# A nanobody against a DUF4174 domain

The target was a DUF4174 domain-containing protein from Hyphomicrobiales, and the sequence used may represent a single domain of it. Its site combined a helical face, bearing both nonpolar and charged side chains, with neighboring loops, strand residues and a second helical stretch.

Target sequence: MFQKYKWEKRLLISYFHNDEFYPIIIEEINRYFMQKSQETEERQLKHIAITRDDFDKNLIPIVNKDTFGLYLVGLDGTLKRYSKDLKLLESLLSVIDSMPMRKMGIKK

Starting nanobody (VHH): QLQLVESGGGLVQAGGSMRLSCAASGTIKNYIVGWHRQAPGKQRELVAKILLESTSYDDSVKGRFTISRDNTKNTVYLQMNSLKVEDTAVYYCAAPIPSESRPGYWGQGTQVTVSS

Backbone model:
């Protein structure tokens, strides 16, 4: 599902229950990306929201089907951070800035 | 373990206002804090929720109820205006984390009675 982004984008994958709380969770994440649009674009960061239904159609080895939360995936396609709540948003940019590809000046 | 304490309920005339408080034993910043209510013989229903800067309301209370949060006091409020008799219920708060499908923490509840 996400192989096409390898070496193109870092991903923030939101995997949450598709229940009455889902819209407010996604709204907050979308608000973050809207408010931080320049910073996320500079870091090649893309948000992708998935639910349990995506596992019926796709192979998604980077995300544990039984573990909801936020998944931060690096340019190399590997998992860098996981969070069970939205706290990762507070440190997201600094975590990315600590990554080897970012430190080596690849960002521009 | 997070503990929740509701307060502010009581008796109020229809058309009146009331503010409920949900005080937490620790930080609730990254929790989804929701107010639920249960009238006699009815199922519990979610009426308002807040996560960070986002809020959402059930249609039955939209425009009359306002949920808000004070992070310095670890407290979430429900301001209820233009109260109706059908708002009579036990109100309680809960604060699940986003990765959970149901509340892991509940308040004790506070009775709100709206008289005509």
């Amino acid at each position: 599902m996400f192989q096409k982004y390898k070496w193109e984008k870092r991903l923030l994958i939101s995997y949450f229950h598709n229940d009455e709380f889902y819209p407010i969770i996604i709204e907050e994440i979308n608000r973050y990306f809207m408010q931080k649009s320049q910073e996320t674009e500079e870091r090649q960061l893309k948000h992708i929201a998935i639910t349990r239904d995506d596992f019926d159609k796709n192979l998604i080895p980077i995300v544990n089907k039984d573990t909801f939360g936020l998944y931060l995936v690096g340019l190399d396609g590997t998992l860098k951070r996981y969070s069970k709540d939205l706290k990762l948003l507070e440190s997201l940019l600094s975590v990315i800035d600590s990554m080897p590809m970012r430190k080596m000046g690849i960002k521009k | 373990q997070l503990q929740l304490v509701e307060s502010g309920g009581g008796l109020v005339q229809a058309g009146g206002s009331m503010r409920l408080s949900c005080a937490a034993s620790g930080t609730i910043k990254n929790y989804i804090v929701g107010w639920h209510r249960q009238a006699p013989g009815k199922q519990r229903e979610l009426v308002a929720k807040i996560l960070l800067e986002s809020t959402s309301y059930d249609d039955s209370v939209k425009g009359r109820f306002t949920i808000s949060r004070d992070n310095t006091k670890n407290t979430v409020y429900l301001q209820m205006n233009s109260l109706k008799v059908e708002d009579t219920a036990v109100y309680y708060c809960a604060a699940p984390i986003p990765s959970e499908s149901r509340p892991g923490y509940w308040g004790q509840g506070t009775q709100v009675t709206v008289s005509s």

The binding effects and structures described here were inferred by computation, not observed. Numbering runs sequentially along each chain and follows no antibody scheme. Every swap was made in the binder, and target residues are identified as such.

At the outset, the binder's CDR2 loop lay along target Ile24, Ile25, Glu28 and Arg31. CDR3 met target Phe16, Phe21 and Lys84, while CDR1 reached from target Phe21 to Glu90. Each step began from the running best, initially this design.

## CDR3 and the helical face

The first step evaluated Glu100 to Met. This binder was predicted to bind more weakly than the running best. Glu100 had no steady contact, and methionine only grazed target His17 and Asp19. Elsewhere, Glu53 gained a hydrogen bond to target Gln35, but some packing against target Phe21 and Glu28 disappeared, so the cost may have been indirect.

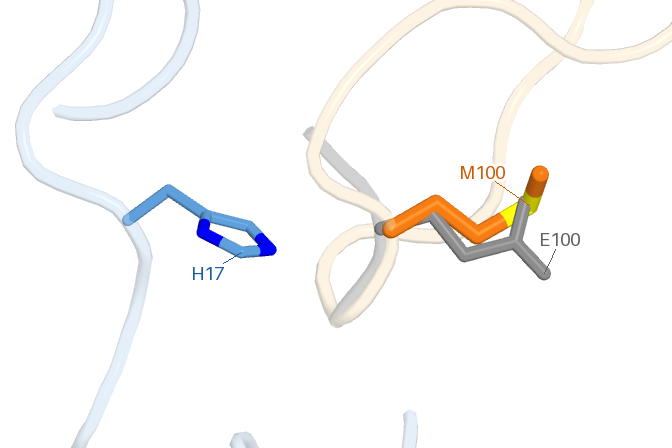
Glu100 to Met beside target His17, with the old side chain in gray, the new one in orange and target residues in blue. Each close-up shows one of several predicted models, with close polar atoms joined by dashes; a bond that most other predictions lack is treated as absent in the text.

The next swaps were Ile32 to Trp, Ser54 to Tyr and Ser99 to Thr, and predicted binding was greatly weakened. The original residues had all engaged the target, and the variant could not be placed reliably. Large rings may have crowded closely fitted positions, but no single swap could be blamed.

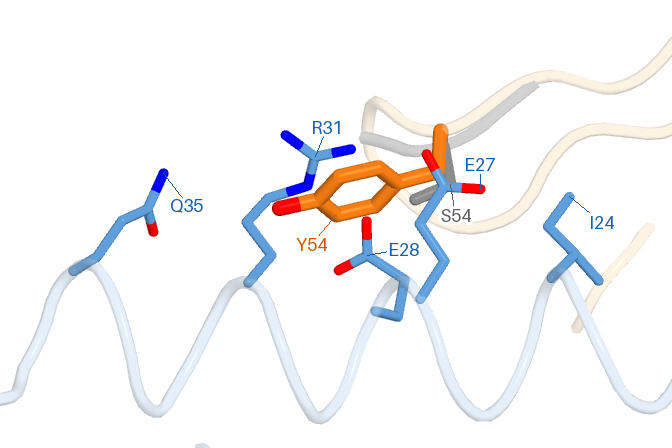
Ser54 to Tyr, with the variant laid onto the earlier design's pose, near target Ile24, Glu27, Glu28, Arg31 and Gln35.

Binding to the target under Ser54 to Thr alone was predicted to be impaired. Threonine kept the hydroxyl and the hydrogen bonds to target Glu28 and Arg31, but both it and Leu51 ceased to rest against that glutamate. The extra methyl group perhaps disturbed the local fit in this background.

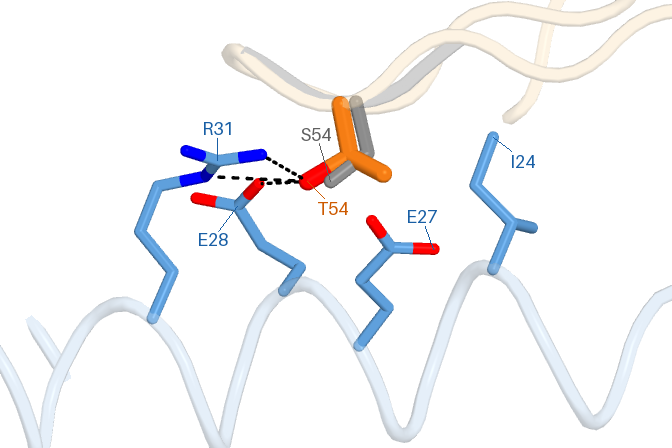
Ser54 to Thr among target Ile24, Glu27, Glu28 and Arg31.

Ser101 to Gly was evaluated, and this binder was expected to bind about as strongly as the running best. Serine had leaned on target His17, whereas glycine merely skimmed that region. A new contact between Pro103 and target Phe21 may have compensated. The starting design remained the running best.

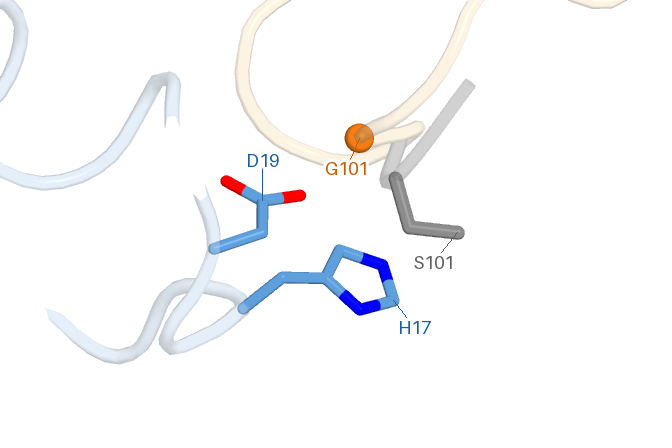
Ser101 to Gly near target His17 and Asp19.

## Around the target's glutamates and Lys84 loop

The following step combined Leu52 to Arg, Ser54 to Thr and Ile97 to Leu. Predicted binding improved, and all three swaps entered the running best. Arg52 retained leucine's packing against target Glu28 and Leu86 while adding salt bridges to target Glu28 and Glu90. Thr54 and Leu97 kept their predecessors' contacts. Glu53 gained a hydrogen bond to target Gln35, and Lys49 lost its bond to the backbone of target Glu20.

Arginine's nonpolar stem and positive tip suit a patch where a leucine lies among acids, making it a plausible source of the gain, although it was not tested alone. Thr54, unfavorable by itself, may simply have been carried along.

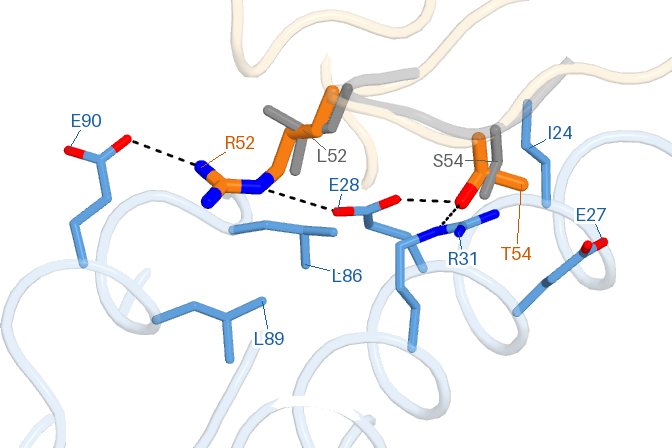
Ser54 to Thr and Leu52 to Arg with target Ile24, Glu27, Glu28, Arg31, Leu86 and Glu90.

Under Ser99 to Trp, modelled binding was severely impaired. Serine had hydrogen-bonded to the backbone of target Lys84 through both its hydroxyl and its own backbone. Tryptophan lay against target Phe16, Lys84 and Asp85 without those bonds, and Asn30, Leu97 and Pro98 all lost packing. The bulky ring probably prevented the close approach that backbone pairing requires.

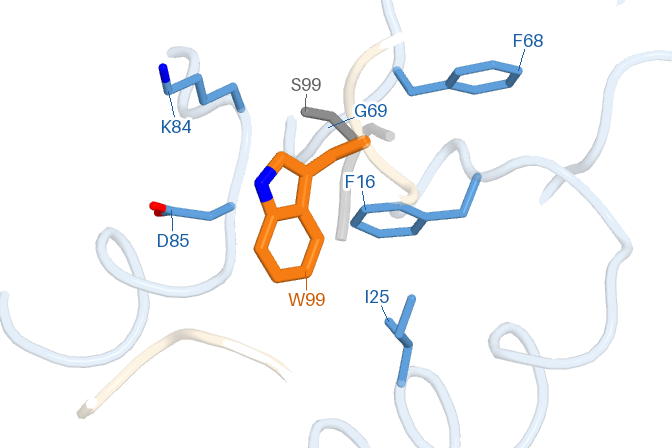
Ser99 to Trp with target Phe16, Ile25, Phe68, Gly69, Lys84 and Asp85.

Lys29 to Glu was evaluated in CDR1. This binder was predicted to bind about as strongly as the running best, and was not kept. A salt bridge to target Glu90 gave way to neighboring negative charges. That this reversal mattered so little suggested a dispensable pairing, perhaps screened by water.

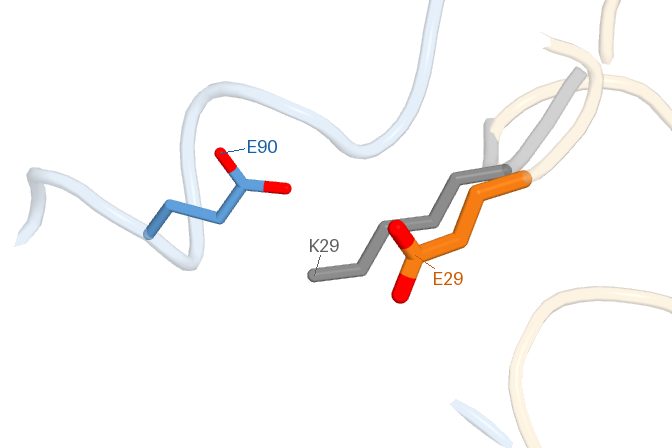
Lys29 to Glu beside target Glu90.

## Across the site from target Phe21 to Glu90

The next swap was Pro96 to Lys in CDR3, and computed binding improved, making this the running best. Lysine lay against target Phe21 as proline had, while the backbone of Ser99 gained a hydrogen bond to target His17. No salt bridge appeared, so the benefit may have come from releasing proline's constraint on the loop.

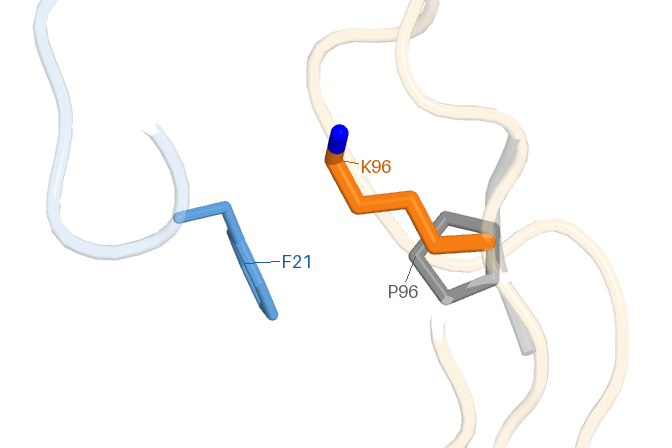
Pro96 to Lys beside target Phe21.

Binding under Asn30 to Tyr, Arg52 to Leu and Pro98 to Leu was predicted to be impaired. Position 52 lost its salt bridges and its contact with target Leu86. Tyr30 and Leu98 both left target Asp85 and reached that leucine instead. The binder shifted, with Ile32 leaving target Ile25 and Lys49 pairing with target Glu20. The result was consistent with a useful Arg52 but did not isolate it.

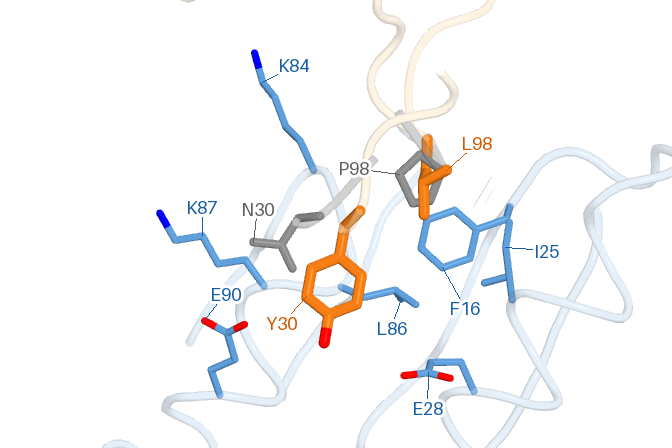
Pro98 to Leu and Asn30 to Tyr with target Phe16, Ile25, Leu86, Lys87 and Glu90.

Lys49 to Ala, Arg52 to Lys and Lys96 to Ile were evaluated together. This binder was expected to bind more weakly than the running best. Alanine was too short to reproduce the packing of Lys49 against target Phe21 and Ile24. Lys52 kept the salt bridge to target Glu90 but not to Glu28, and Ile96 still touched target Phe21. Any of the swaps could have contributed.

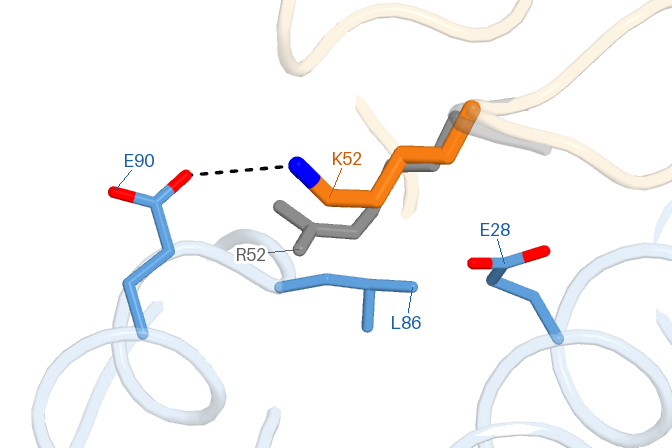
Arg52 to Lys with target Glu28, Leu86 and Glu90.

With Asn30 to Tyr as the only swap, predicted binding was essentially unchanged. Asparagine had touched target Asp85 and Lys87, whereas tyrosine spanned target Leu86, Lys87 and Glu90, hydrogen-bonding to the glutamate. The binder shifted again: Lys49 gained a salt bridge, Lys29 lost its own, and packing along the helix was redistributed. Gains and losses apparently balanced, and Asn30 stayed.

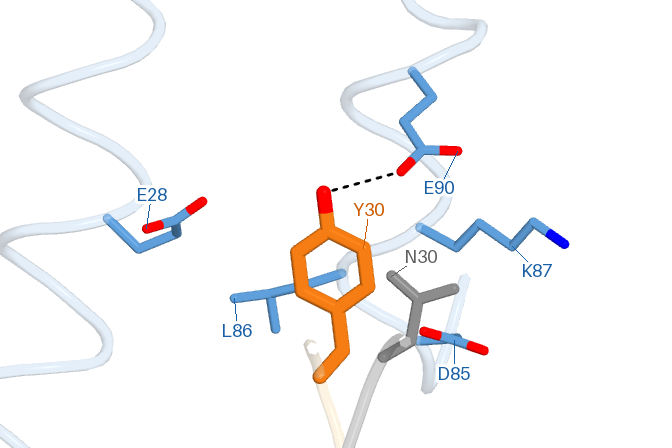
Asn30 to Tyr with target Glu28, Asp85, Leu86, Lys87 and Glu90.

## CDR2 and its neighboring loops

Under Lys49 to Met, Leu51 to Tyr and Thr54 to Asn, binding was predicted to be greatly impaired. Met49 and Tyr51 kept the same packing partners, but Asn54 lost threonine's contacts with target Glu27 and Arg31. The backbones of binder residues 53 and 54 no longer bonded to target Glu28, nor did Arg52 form a salt bridge with it. Disruption of this polar network was a likely cause, whichever swap initiated it.

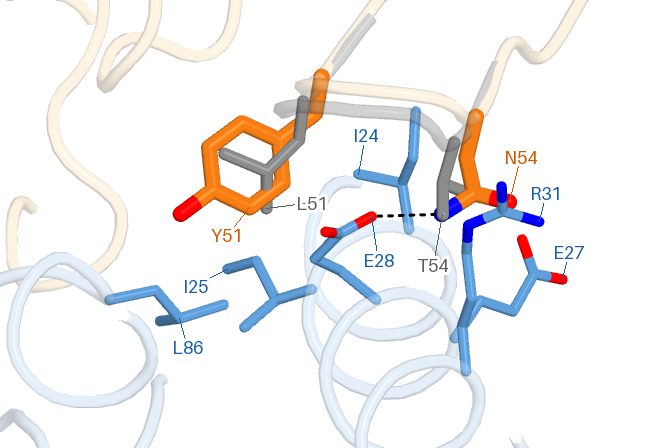
Leu51 to Tyr and Thr54 to Asn with target Ile24, Ile25, Glu27, Glu28, Arg31 and Leu86.

Asn30 to Glu was evaluated and was computed to bind about as strongly as the running best, which stood. Glutamate kept asparagine's packing and added a hydrogen bond to the backbone of target Lys87, possibly offsetting repulsion from target Asp85 and Glu90. Arg52 lost its salt bridge to target Glu28 here too, suggesting that this bridge alone was not decisive.

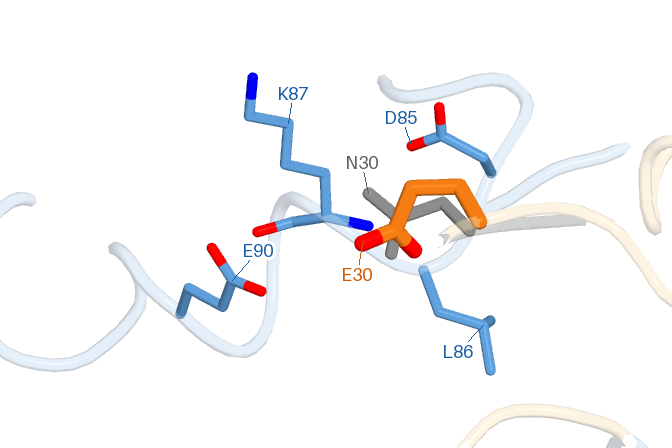
Asn30 to Glu with target Asp85, Leu86, Lys87 and Glu90.

The next swaps were Thr54 to Asn, Ser99 to Tyr and Ser101 to Thr, and predicted binding fell far below that of the running best. No trustworthy bound arrangement emerged, so new contacts could not be assigned. Thr54 and Ser99 had hydrogen-bonded to separate parts of the target, and disturbing both may have unseated the binder.

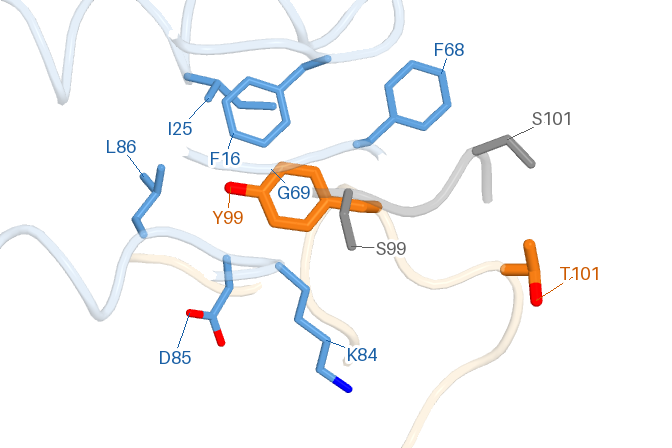
Ser99 to Tyr and Ser101 to Thr with target Phe16, Phe68, Lys84 and Asp85.

## The helix flanks and the rim

Binding under Glu53 to Trp was predicted to be preserved. The hydrogen bond to target Gln35 vanished, but packing against target Arg31 remained, as did the binder's backbone bond to target Glu28. A position that works largely through its backbone can accept very different side chains, which may explain the tolerance. Glu53 was retained.

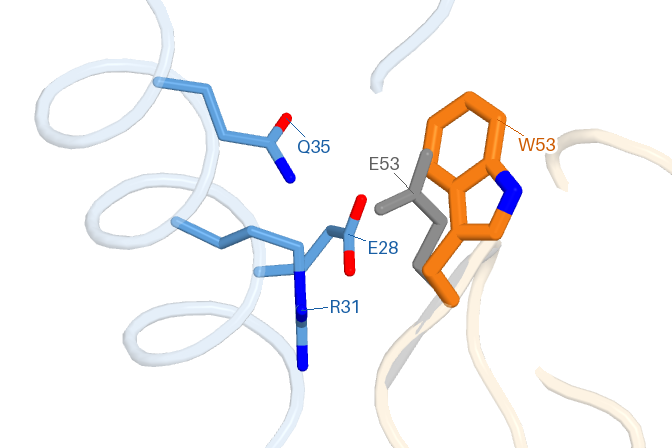
Glu53 to Trp with target Glu28, Arg31 and Gln35.

Another step evaluated Lys29 to Thr, Lys49 to Phe and Ser101 to Asn. This binder was predicted to bind more weakly than the running best. Thr29 scarcely reached target Glu90, lysine's former partner, while Phe49 and Asn101 kept the existing contacts. Arg52 traded its salt bridge with target Glu28 for a bond to the backbone of target Leu86, and Glu53 released target Gln35. Similar losses had been tolerated before, so the contacts offered no clear explanation.

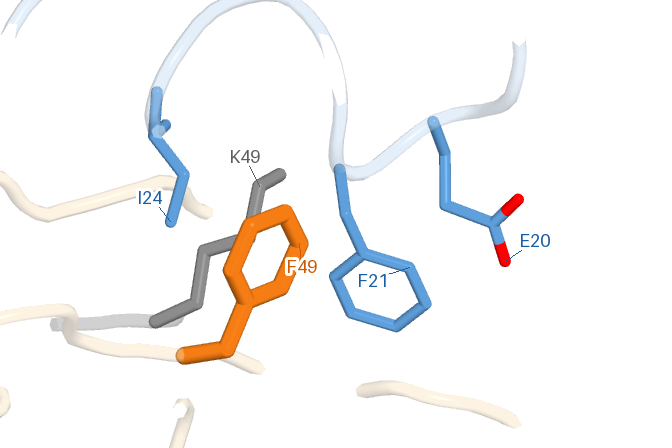
Lys49 to Phe with target Glu20, Phe21 and Ile24.

For the swap Lys29 to Gln, expected binding was about level with the running best, which was kept. A neutral hydrogen bond replaced the salt bridge to target Glu90, again suggesting that this position did not need a positive charge.

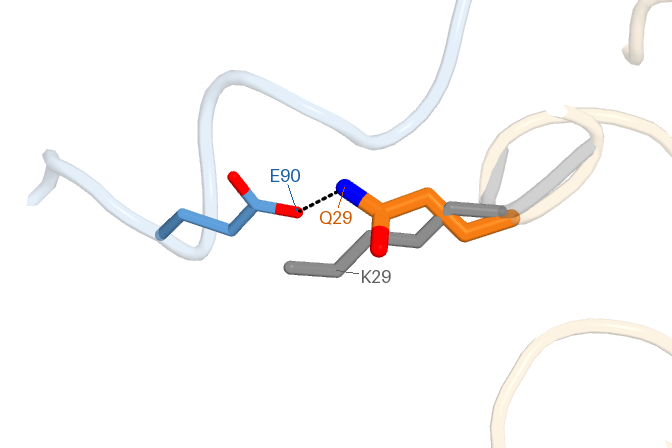
Lys29 to Gln beside target Glu90.

Modelled binding under Thr55 to Tyr was preserved, and the swap was not adopted. Both side chains only brushed target Ile24, so the larger ring found no new surface to cover. Glu53 lost its hydrogen bond to target Gln35 without evident cost.

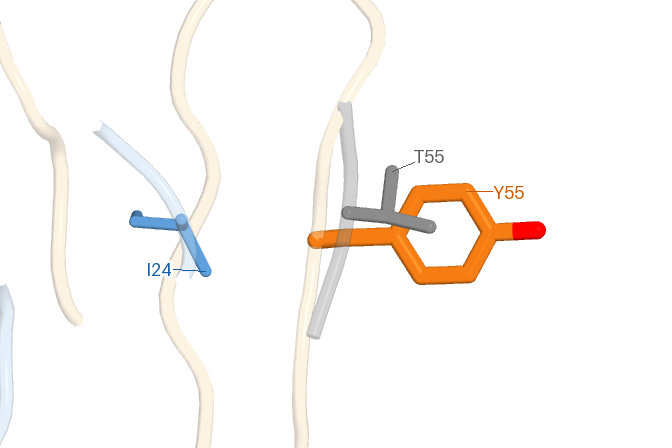
Thr55 to Tyr near target Ile24.

## The interface as a whole

The overall best design carried Leu52 to Arg, Ser54 to Thr, Pro96 to Lys and Ile97 to Leu. It was predicted to bind far more strongly than the starting nanobody, and its interface was modelled with confidence.

Final sequence: QLQLVESGGGLVQAGGSMRLSCAASGTIKNYIVGWHRQAPGKQRELVAKILRETTSYDDSVKGRFTISRDNTKNTVYLQMNSLKVEDTAVYYCAAKLPSESRPGYWGQGTQVTVSS

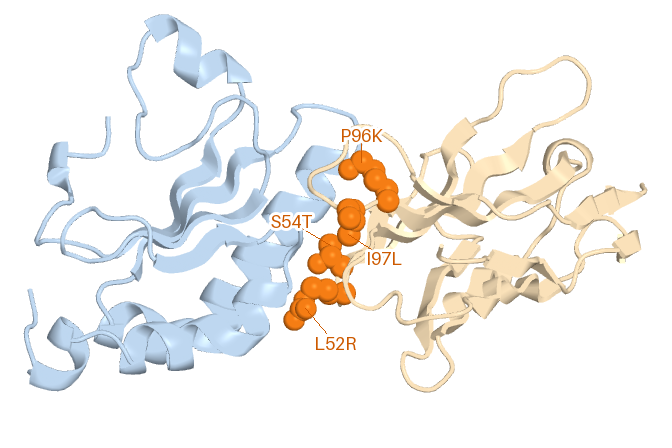
The whole final complex, with the target in pale blue, the binder in pale orange and side chains that differ from the start as orange spheres.

The predictions favored nonpolar packing flanked by closely fitted hydrogen bonds. In the best design, Ile32, framework Leu46, Leu51 and Pro98 covered the surface formed by target Phe16, Phe21, Ile24, Ile25 and Leu86. Lys49 joined this packing, and every combination that replaced it fared worse, although it was never changed alone.

On the helical face, the favored arrangement kept the CDR2 backbone bonded to target Glu28, with a small hydroxyl side chain at position 54 reaching target Glu28 and Arg31. Arginine appeared best suited to position 52, between target Glu28 and Glu90, on the evidence of combined swaps. In CDR3, the predictions favored lysine over proline at position 96 and a small serine at position 99 against the backbone of target Lys84.

The changes to avoid were aromatic bulk at position 99 and combinations placing tyrosine or asparagine at position 54. Methionine at position 100 was also disfavored. Single swaps at binder positions 29, 30, 53, 55 and 101 left predicted binding about the same, marking them as places with room for variation but no demonstrated gain.